Engineer: The target is a 4Fe-4S domain-containing protein from Thermoprotei: MKAGIVNDFKIRVTSSKCPLPRFSITIEALSPEPLGDAVKILAFKFPPSKAIYSQEQRAVTLRIFDRMIGIYENGLITFCAENLEEAKNLLKKIVKIIREAQKEAIVKGVPDIRELEKWSKLNPLELYNYLPKANCGKCGEKTCIAFAAKVLSGEKKLEDCNLLRENKYSNLVKKMIEKYGNRIVEALGWKKITY

The starting binder is a nanobody: QVQLVESGGGLVQAGGSLRLACIASGRTSSLRAMAWFRQAPGKEREFVAAIDLSFGLTYYGESVKGRFTISRDNAKNTVYLQMNRLKPEDTAVYFCAAVDIAGTKLRTESFYSFWGQGTQVTVSS

Predicted starting complex, target first:
Amino acid sequence: MKAGIVNDFKIRVTSSKCPLPRFSITIEALSPEPLGDAVKILAFKFPPSKAIYSQEQRAVTLRIFDRMIGIYENGLITFCAENLEEAKNLLKKIVKIIREAQKEAIVKGVPDIRELEKWSKLNPLELYNYLPKANCGKCGEKTCIAFAAKVLSGEKKLEDCNLLRENKYSNLVKKMIEKYGNRIVEALGWKKITY
Amino acid sequence: QVQLVESGGGLVQAGGSLRLACIASGRTSSLRAMAWFRQAPGKEREFVAAIDLSFGLTYYGESVKGRFTISRDNAKNTVYLQMNRLKPEDTAVYFCAAVDIAGTKLRTESFYSFWGQGTQVTVSS
């Protein structure tokens, strides 16, 4: 069993099967300490379609870097790789993402299950209800519903809608925050929220 | 091909203890995790505990947390379930399960590909 250390995480090549046969090896890595509830924050750092937190598993599954990456609250990380050198480079990126989530947990606290459920269920029609519906095209999308879809895919940020920054439409963002909370609205790419 | 054989079931008084064992044989080097599930009459199979075979991390169902301990032999072919402070509600057939594929669904029955035949545990009141 090949082993190593990357940024204090243990890394091992395992003999278990990768679900995606294009990858040659399966990796398990372990944080020196449990990651805890900070793992829940990872679900908000990516579009809802690319990050799914499971309360049952106490783990997040990320669809990034062309693969599935499992990250458990106990500090276990699982993913497939082409070879050990790629795996080590990938783990460095994953560790950076985790450390950013840990910092956010300290500053903002951890999301509860209701926030996670709202995030996972958010769809373009629900987001569209909080957009100006002017279809002005200034954000680069022909319609506000197309913009909503692009925000949820991560291709646009909510702040790319210039009309939402105007006082005339400030009530739309206020109602979005009332419905979803600051964390979700910031995750959609709205500027840092200060009360 | 992995074969799993459970042992250690039986009759025990409430408040007592039992230790189940599961011996894996065949192509065990590719196993990622081993787990215990249980099924009481008329109920669906319930997750009890799992152990990751790479780092030895453990996972427990809420109804057994603090009372049951999953562990493994240093040889990694045998997994144990120490069951303490047993209750009549723990009465069930206990099944050993194993999986050889990467994933995050260690608590989910359908994730496991290899199953033992089960061992009866009966806790009298």
């Amino acid at each position: 069993m090949k082993a190593g250390i990357v940024n204090d995480f243990k890394i091992r090549v395992t003999s278990s099967k990768c679900p995606l046969p294009r990858f040659s090896i399966t990796i398990e890595a372990l944080s020196p300490e449990p990651l805890g509830d900070a793992v829940k924050i990872l679900a908000f750092k990516f579009p809802p379609s690319k990050a799914i937190y499971s309360q049952e598993q106490r783990a997040v599954t990320l669809r990034i870097f062309d693969r599935m990456i499992g990250i458990y609250e106990n500090g276990l990380i699982t993913f497939c790789a082409e070879n050990l050198e790629e795996a080590k480079n990938l783990l460095k990126k994953i560790v950076k993402i985790i450390r950013e989530a840990q910092k956010e947990a300290i500053v903002k606290g951890v999301p509860d299950i209701r926030e996670l459920e709202k995030w996972s269920k958010l769809n373009p029609l629900e987001l569209y209800n909080y957009l100006p519906k002017a279809n002005c095209g200034k954000c680069g999308e022909k319609t506000c519903i197309a913009f909503a879809a692009k925000v949820l895919s991560g291709e646009k940020k909510l702040e790319d809608c210039n009309l939402l920054r105007e006082n005339k439409y400030s009530n739309l963002v206020k109602k979005m925050i009332e419905k979803y909370g600051n964390r979700i609205v910031e995750a959609l790419g709205w500027k840092k929220i200060t009360y | 091909q992995v074969q799993l054989v459970e042992s250690g079931g039986g009759l025990v008084q409430a408040g007592g203890s039992l230790r189940l064992a599961c011996i894996a044989s065949g192509r065990t080097s590719s196993l990622r995790a081993m787990a215990w599930f249980r099924q009481a009459p008329g109920k669906e199979r319930e997750f009890v505990a799992a152990i990751d075979l790479s780092f030895g991390l453990t996972y427990y169902g809420e109804s057994v947390k603090g009372r049951f301990t999953i562990s493994r032999d240093n040889a990694k072919n045998t997994v144990y379930l120490q069951m303490n402070r047993l209750k009549p509600e723990d009465t069930a057939v206990y099944f050993c399960a194993a999986v050889d594929i990467a994933g995050t669904k260690l608590r989910t029955e359908s994730f496991y590909s290899f199953w033992g035949q089960g061992t009866q545990v009966t806790v009298s009141s």

Where does it sit?

Analyst: On a face of strands carrying target Arg12, Glu28, Leu30, Tyr72, Leu76 and Thr78, bordered by loops containing Lys17 and Gln57. Numbering is sequential along each chain, with no antibody scheme. All structures and binding effects here are computed estimates that only experiments could confirm. Each variant is compared with the reference, the best design so far.

Engineer: Does F55L in CDR2 leave binding intact?

Analyst: No, predicted binding is severely impaired. Binder Phe55 lies against target Lys10, Arg12, Glu28, Ala29, Leu30 and Leu76. With leucine, no reliable pose emerges, perhaps because a smaller, branched side chain cannot cover that patch like a flat ring.

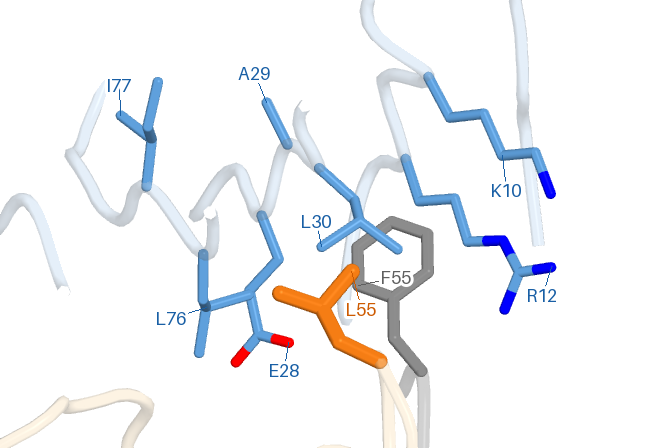
F55L overlaid on the earlier pose near target Arg12, Glu28 and Leu30, with the old side chain gray, the new orange and target residues blue. In every panel, a dashed line is a polar contact in that particular model; the description keeps to bonds found in a majority of the models.

Engineer: Is the R107D variant, in CDR3, a worse binder?

Analyst: Yes, it is predicted to be far worse. Binder Arg107 rests against target Glu56 and Gln57 and hydrogen-bonds to both. Aspartate leaves the placement uncertain, plausibly because it is short and brings negative charge toward Glu56.

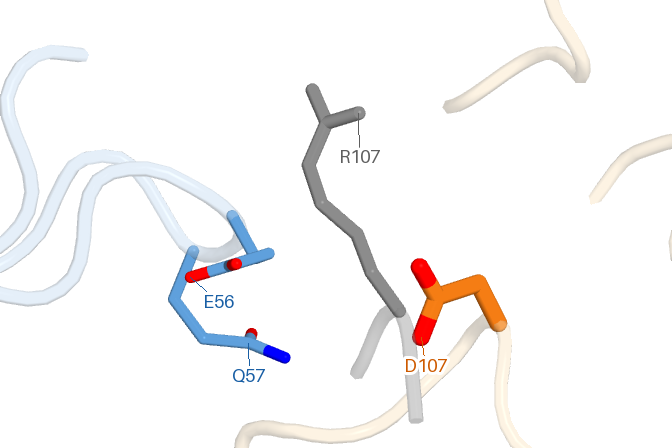
R107D beside target Glu56 and Gln57.

Engineer: Tell me whether S30T+Y59L binds better or worse.

Analyst: Worse, by prediction. In CDR1, Thr30 gains contact with target Ser15 and Ser16, which serine only grazes. In CDR2, Leu59 keeps tyrosine's packing on target Tyr72 but loses its hydrogen bond to Asn74. Binder Gly103 also loses its bond to Tyr72. Neither substitution can be blamed alone.

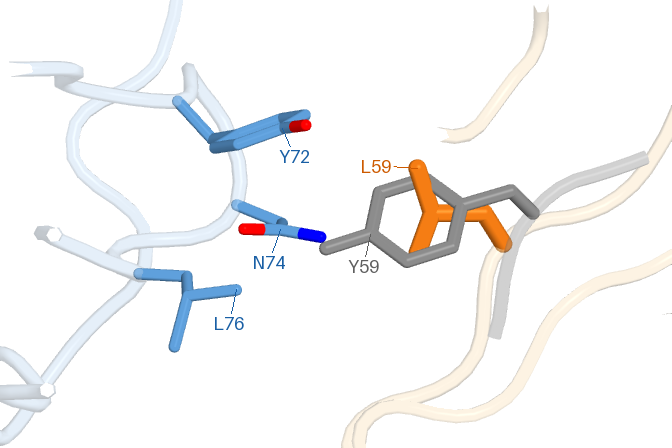
Y59L beside target Tyr72, Asn74 and Leu76.

Engineer: How does Y59G rank?

Analyst: Far below the reference in predicted binding, with no dependable pose. Glycine removes both the ring against target Tyr72 and the hydroxyl that can bond to Asn74, and may also loosen the binder's backbone.

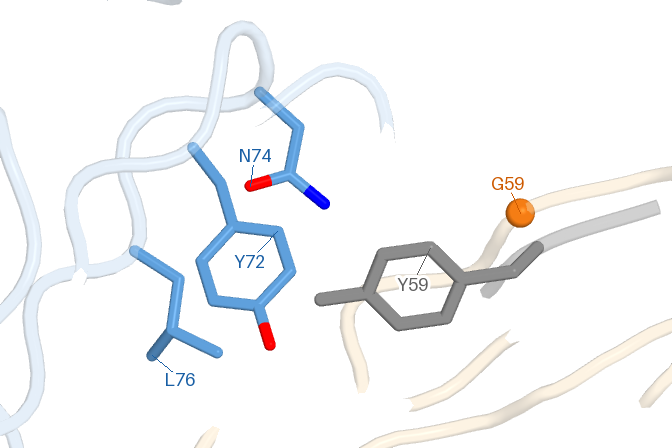
Y59G near target Tyr72 and Asn74.

Engineer: Is R32K in CDR1 bad news for binding?

Analyst: Yes, very bad news in the predictions. Binder Arg32 forms a salt bridge with target Glu28. Lysine keeps the charge yet yields no credible pose, so positive charge alone seems insufficient. Arginine's broad, flat tip may matter.

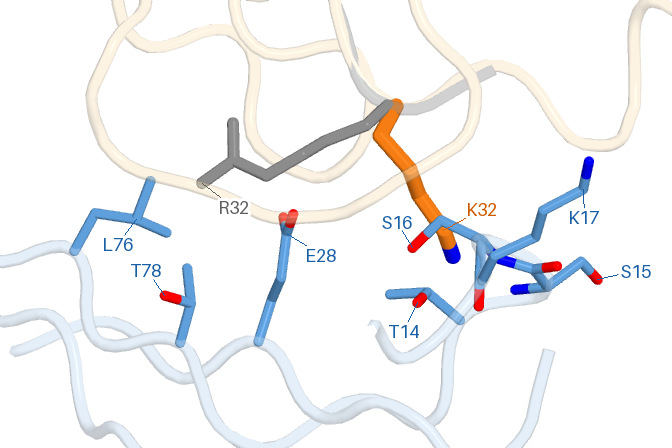
R32K overlaid on the earlier pose near target Glu28, Leu76 and Thr78.

Engineer: Does binding survive G56D+I101K?

Analyst: No, modelled binding drops sharply and the pose becomes uncertain. Gly56 in CDR2 has no steady target contact, while Ile101 in CDR3 lies against target Lys17 and Pro19. The new lysine could repel Lys17, or losing glycine could strain CDR2; this pair cannot tell us which.

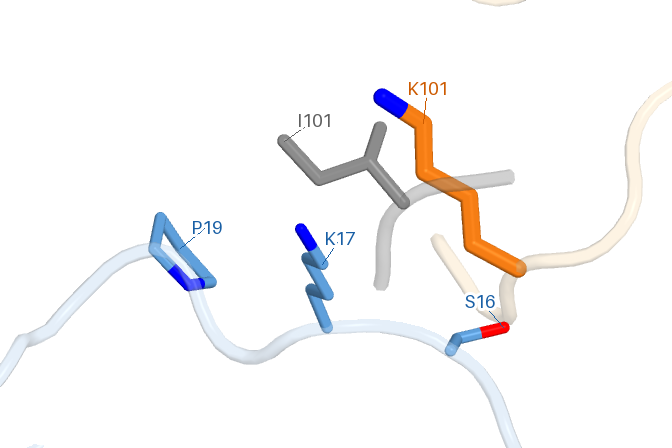
I101K near target Ser16, Lys17 and Pro19.

Engineer: Is S29D in CDR1 worse than the reference?

Analyst: No, it is predicted to be better, and becomes the reference. Binder Ser29 only brushes target Ser15, whereas Asp29 makes a backbone hydrogen bond to it. Binder Arg32 and Ser54 gain packing on target Glu28 and Arg12, respectively, though CDR3 loses bonds to Lys17 and Tyr72. The gain may reflect the loops resettling.

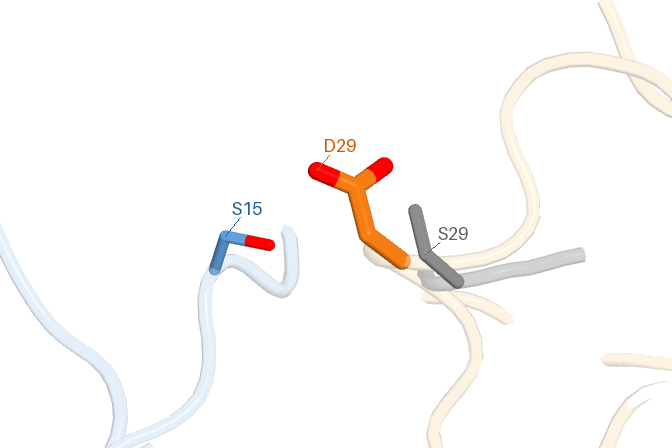
S29D beside target Ser15.

Engineer: Does D52N in CDR2 leave binding better or worse?

Analyst: Better, as computed, so it joins S29D in the reference. Binder Asp52 sits near target Glu28, negative against negative. Asparagine is similar in size but neutral, and hydrogen-bonds to Glu28, probably turning repulsion into attraction. Binder Ala102 also settles against target Glu28 and Thr78, although Asp100 loses a backbone bond to target Lys17.

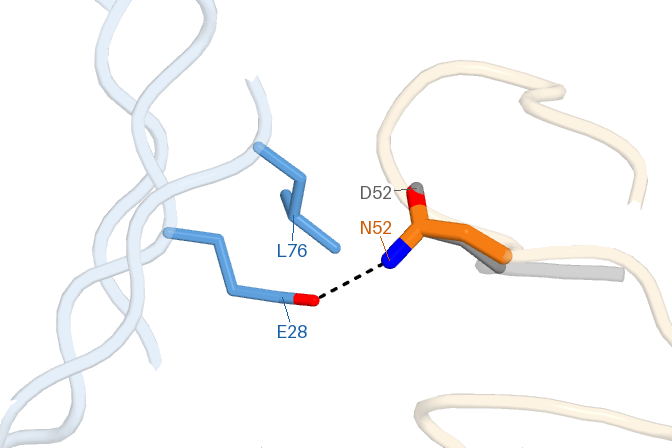
D52N beside target Glu28 and Leu76.

Engineer: Where does Y59D rank?

Analyst: Below the reference in predicted binding. Binder Tyr59 touches target Tyr72 and Asn74 and hydrogen-bonds to the latter; aspartate holds no lasting contact. Together with leucine and glycine, this suggests the position needs both reach and a polar tip.

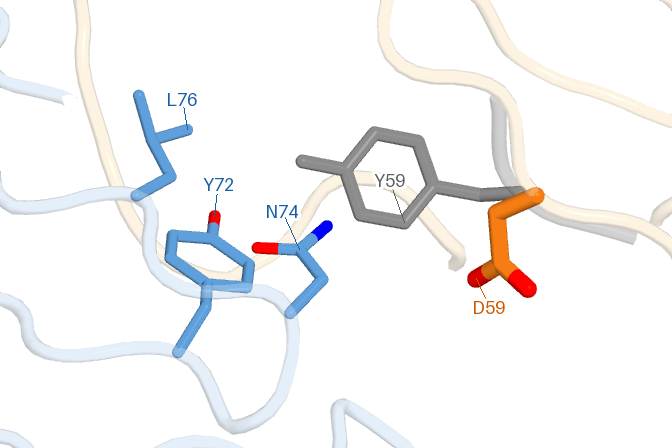
Y59D near target Tyr72 and Asn74.

Engineer: Does S54G+D100Y spell trouble?

Analyst: Yes, a large predicted loss, with no trustworthy pose. Ser54 in CDR2 touches target Arg12 and hydrogen-bonds to Glu28, while Asp100 in CDR3 lies against target Lys17. The pair removes a hydroxyl and swaps an acid beside a lysine for a bulky ring. Either could be responsible.

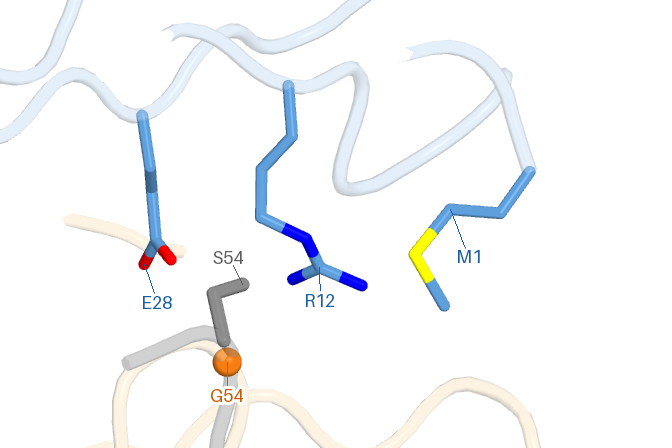
S54G near target Arg12 and Glu28.

Engineer: Does D100E+T104W in CDR3 preserve binding?

Analyst: No, binding is expected to weaken. Glu100 loses aspartate's contact with target Lys17 and only skims Ser16. Binder Thr104 nestles against target Ala59, Gly70 and Tyr72 and hydrogen-bonds to Thr61. Tryptophan touches target Ser54, Gln57, Thr61 and Tyr72, bonding to Tyr72 through the backbone, but gives up Ala59, Gly70 and the Thr61 bond. It may be too large, though the two effects are not separated.

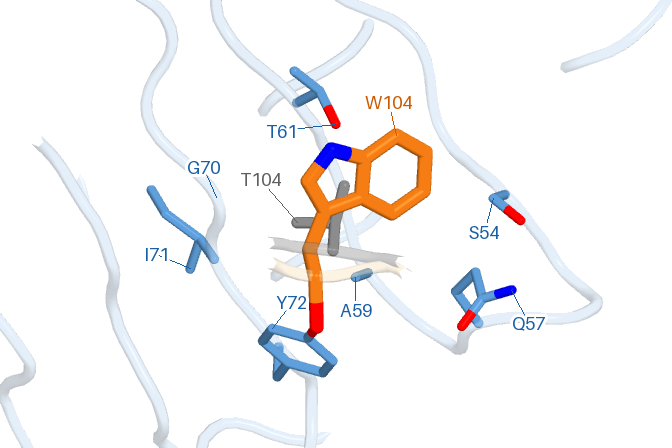
T104W among target Gln57, Ala59, Thr61, Gly70 and Tyr72.

Engineer: Is I101W+T108N, also in CDR3, any worse?

Analyst: No, predicted binding is equivalent, and the reference stays. Binder Ile101 leans on target Lys17 and Thr108 hydrogen-bonds to target Gln57, while their replacements scarcely reach those partners. Those contacts may contribute little.

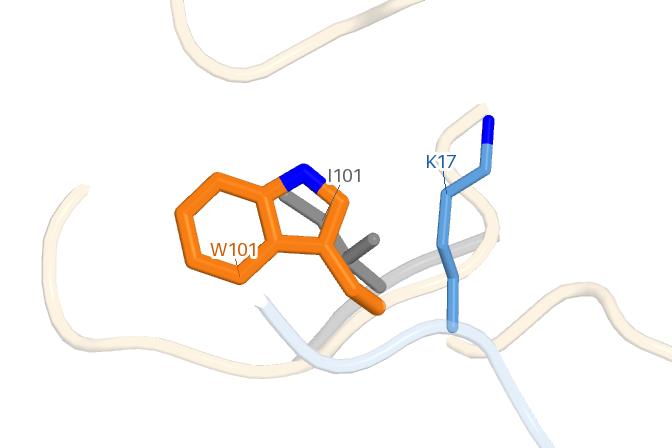
I101W beside target Lys17.

Engineer: Tell me which way F55Y moves binding.

Analyst: The prediction is much worse, with no settled pose. Tyrosine adds only a hydroxyl to binder Phe55, but the snug patch around target Arg12, Leu30 and Leu76 may offer it neither room nor a partner.

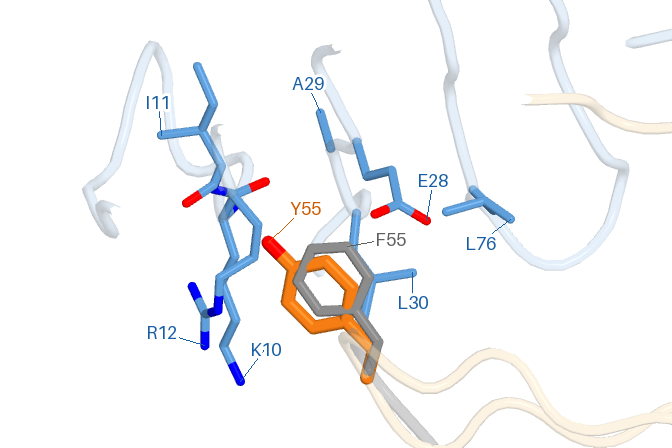
F55Y overlaid on the earlier pose near target Lys10, Arg12, Leu30 and Leu76.

Engineer: How should S54T+L57Y in CDR2 be ranked?

Analyst: Far below the reference in modelled binding. Binder Ser54 sits against target Arg12 and Glu28, and binder Leu57 against target Leu30, Asn74 and Leu76. No convincing pose remains. Both substitutions add bulk near binder Phe55, so crowding by either is plausible.

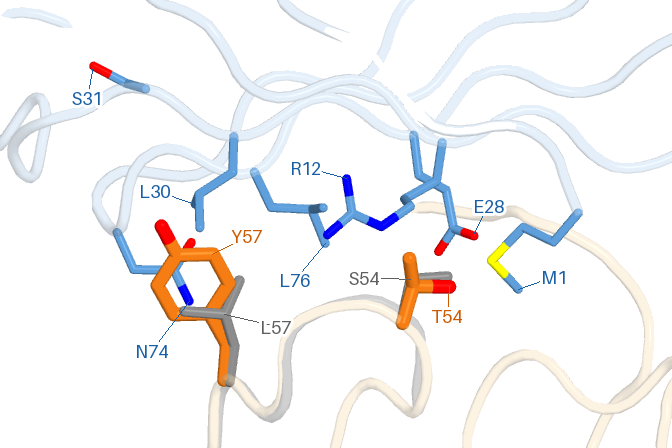
S54T+L57Y overlaid on the earlier pose near target Arg12, Glu28, Leu30, Asn74 and Leu76.

Engineer: Is R32Y+L106T bad news?

Analyst: No, it is good news in the predictions, and both enter the reference. Binder Arg32 touches target Thr14 and Ser16 and pairs with Glu28; tyrosine instead lies across Glu28, Leu76 and Thr78. Considering the lysine result, a flat surface may matter more here than charge. In CDR3, Thr106 keeps the backbone bond to target Gln57 and replaces leucine's packing on Tyr72 with a hydrogen bond. Binder Ser54 also shifts its bonding from target Glu28 to Arg12. The credit belongs to the pair.

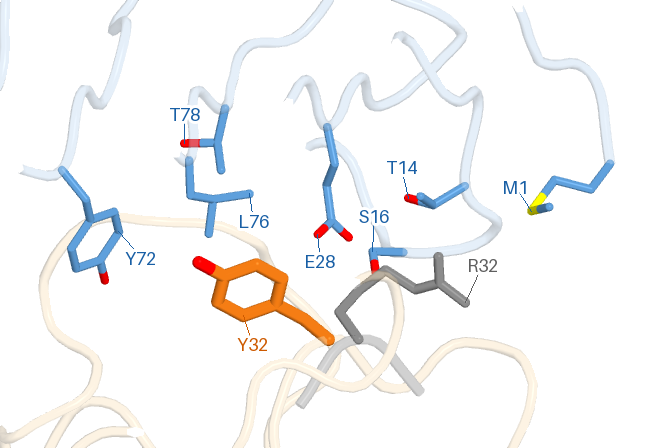
R32Y beside target Glu28, Leu76 and Thr78.

Engineer: Does N52K leave binding intact?

Analyst: No, computed binding suffers badly. Binder Asn52 hydrogen-bonds to target Glu28. Lysine could in principle form a salt bridge there, but gives no reliable pose, perhaps because it is too long for the space.

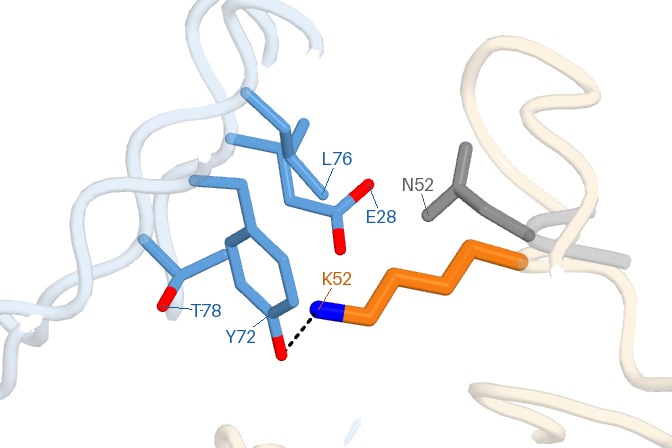
N52K near target Glu28, Tyr72, Leu76 and Thr78.

Engineer: On this updated reference, is F55Y worse?

Analyst: Yes, again far worse by prediction. Binder Phe55 still covers the same patch, including target Arg12, Leu30 and Leu76, and tyrosine again leaves the pose unresolved. The hydroxyl seems unwelcome in either background.

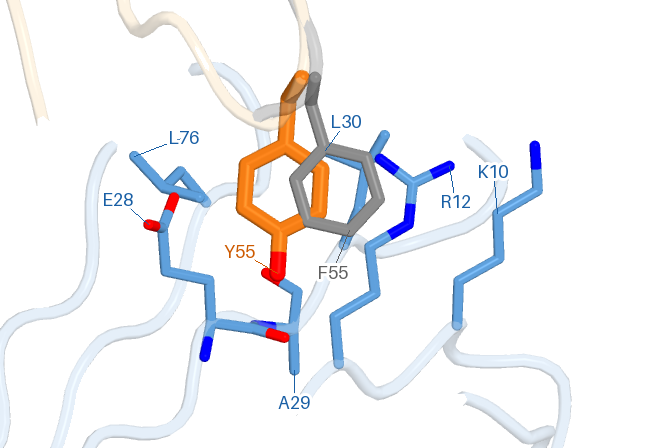
F55Y overlaid on the earlier pose near target Arg12, Glu28, Leu30 and Leu76.

Engineer: Which design is best overall?

Analyst: S29D+R32Y+D52N+L106T, predicted to bind far better than the start, with a confidently modelled interface: QVQLVESGGGLVQAGGSLRLACIASGRTDSLYAMAWFRQAPGKEREFVAAINLSFGLTYYGESVKGRFTISRDNAKNTVYLQMNRLKPEDTAVYFCAAVDIAGTKTRTESFYSFWGQGTQVTVSS

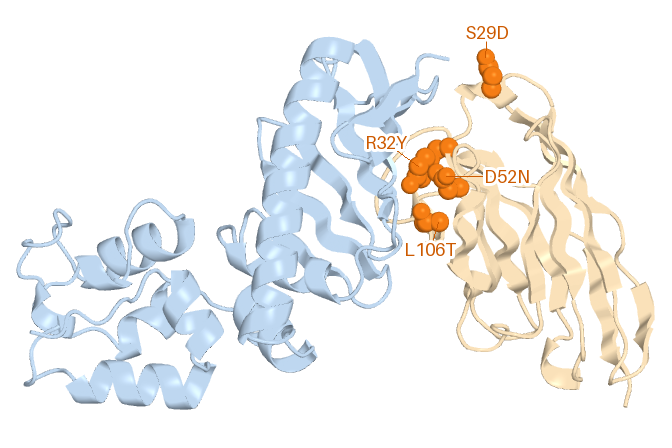
The final complex, with the target pale blue, the binder pale orange and side chains differing from the start as orange spheres.

Engineer: What does this target want from a binder?

Analyst: The predictions favor phenylalanine at binder position 55, against the patch around target Leu30 and Leu76, and a compact, neutral asparagine at 52, facing target Glu28. They favor tyrosine at 59, spanning target Tyr72 and Asn74, and arginine at 107, along target Glu56 and Gln57. Tyr32 and Thr106 are favored together, supplying a flat ring and a small hydrogen-bonding side chain. Asp29 is favored too, though its bond to target Ser15 does not persist in the final model.

On evidence from paired substitutions only, they favor keeping binder Ser54 and Thr104 small and polar, Leu57 aliphatic, and Asp100 as a short acid beside target Lys17. They argue against leucine or tyrosine at binder position 55, shorter side chains at 59, aspartate at 52 or 107, and lysine at 32 or 52. Around target Glu28, fit appears to matter more than opposite charge.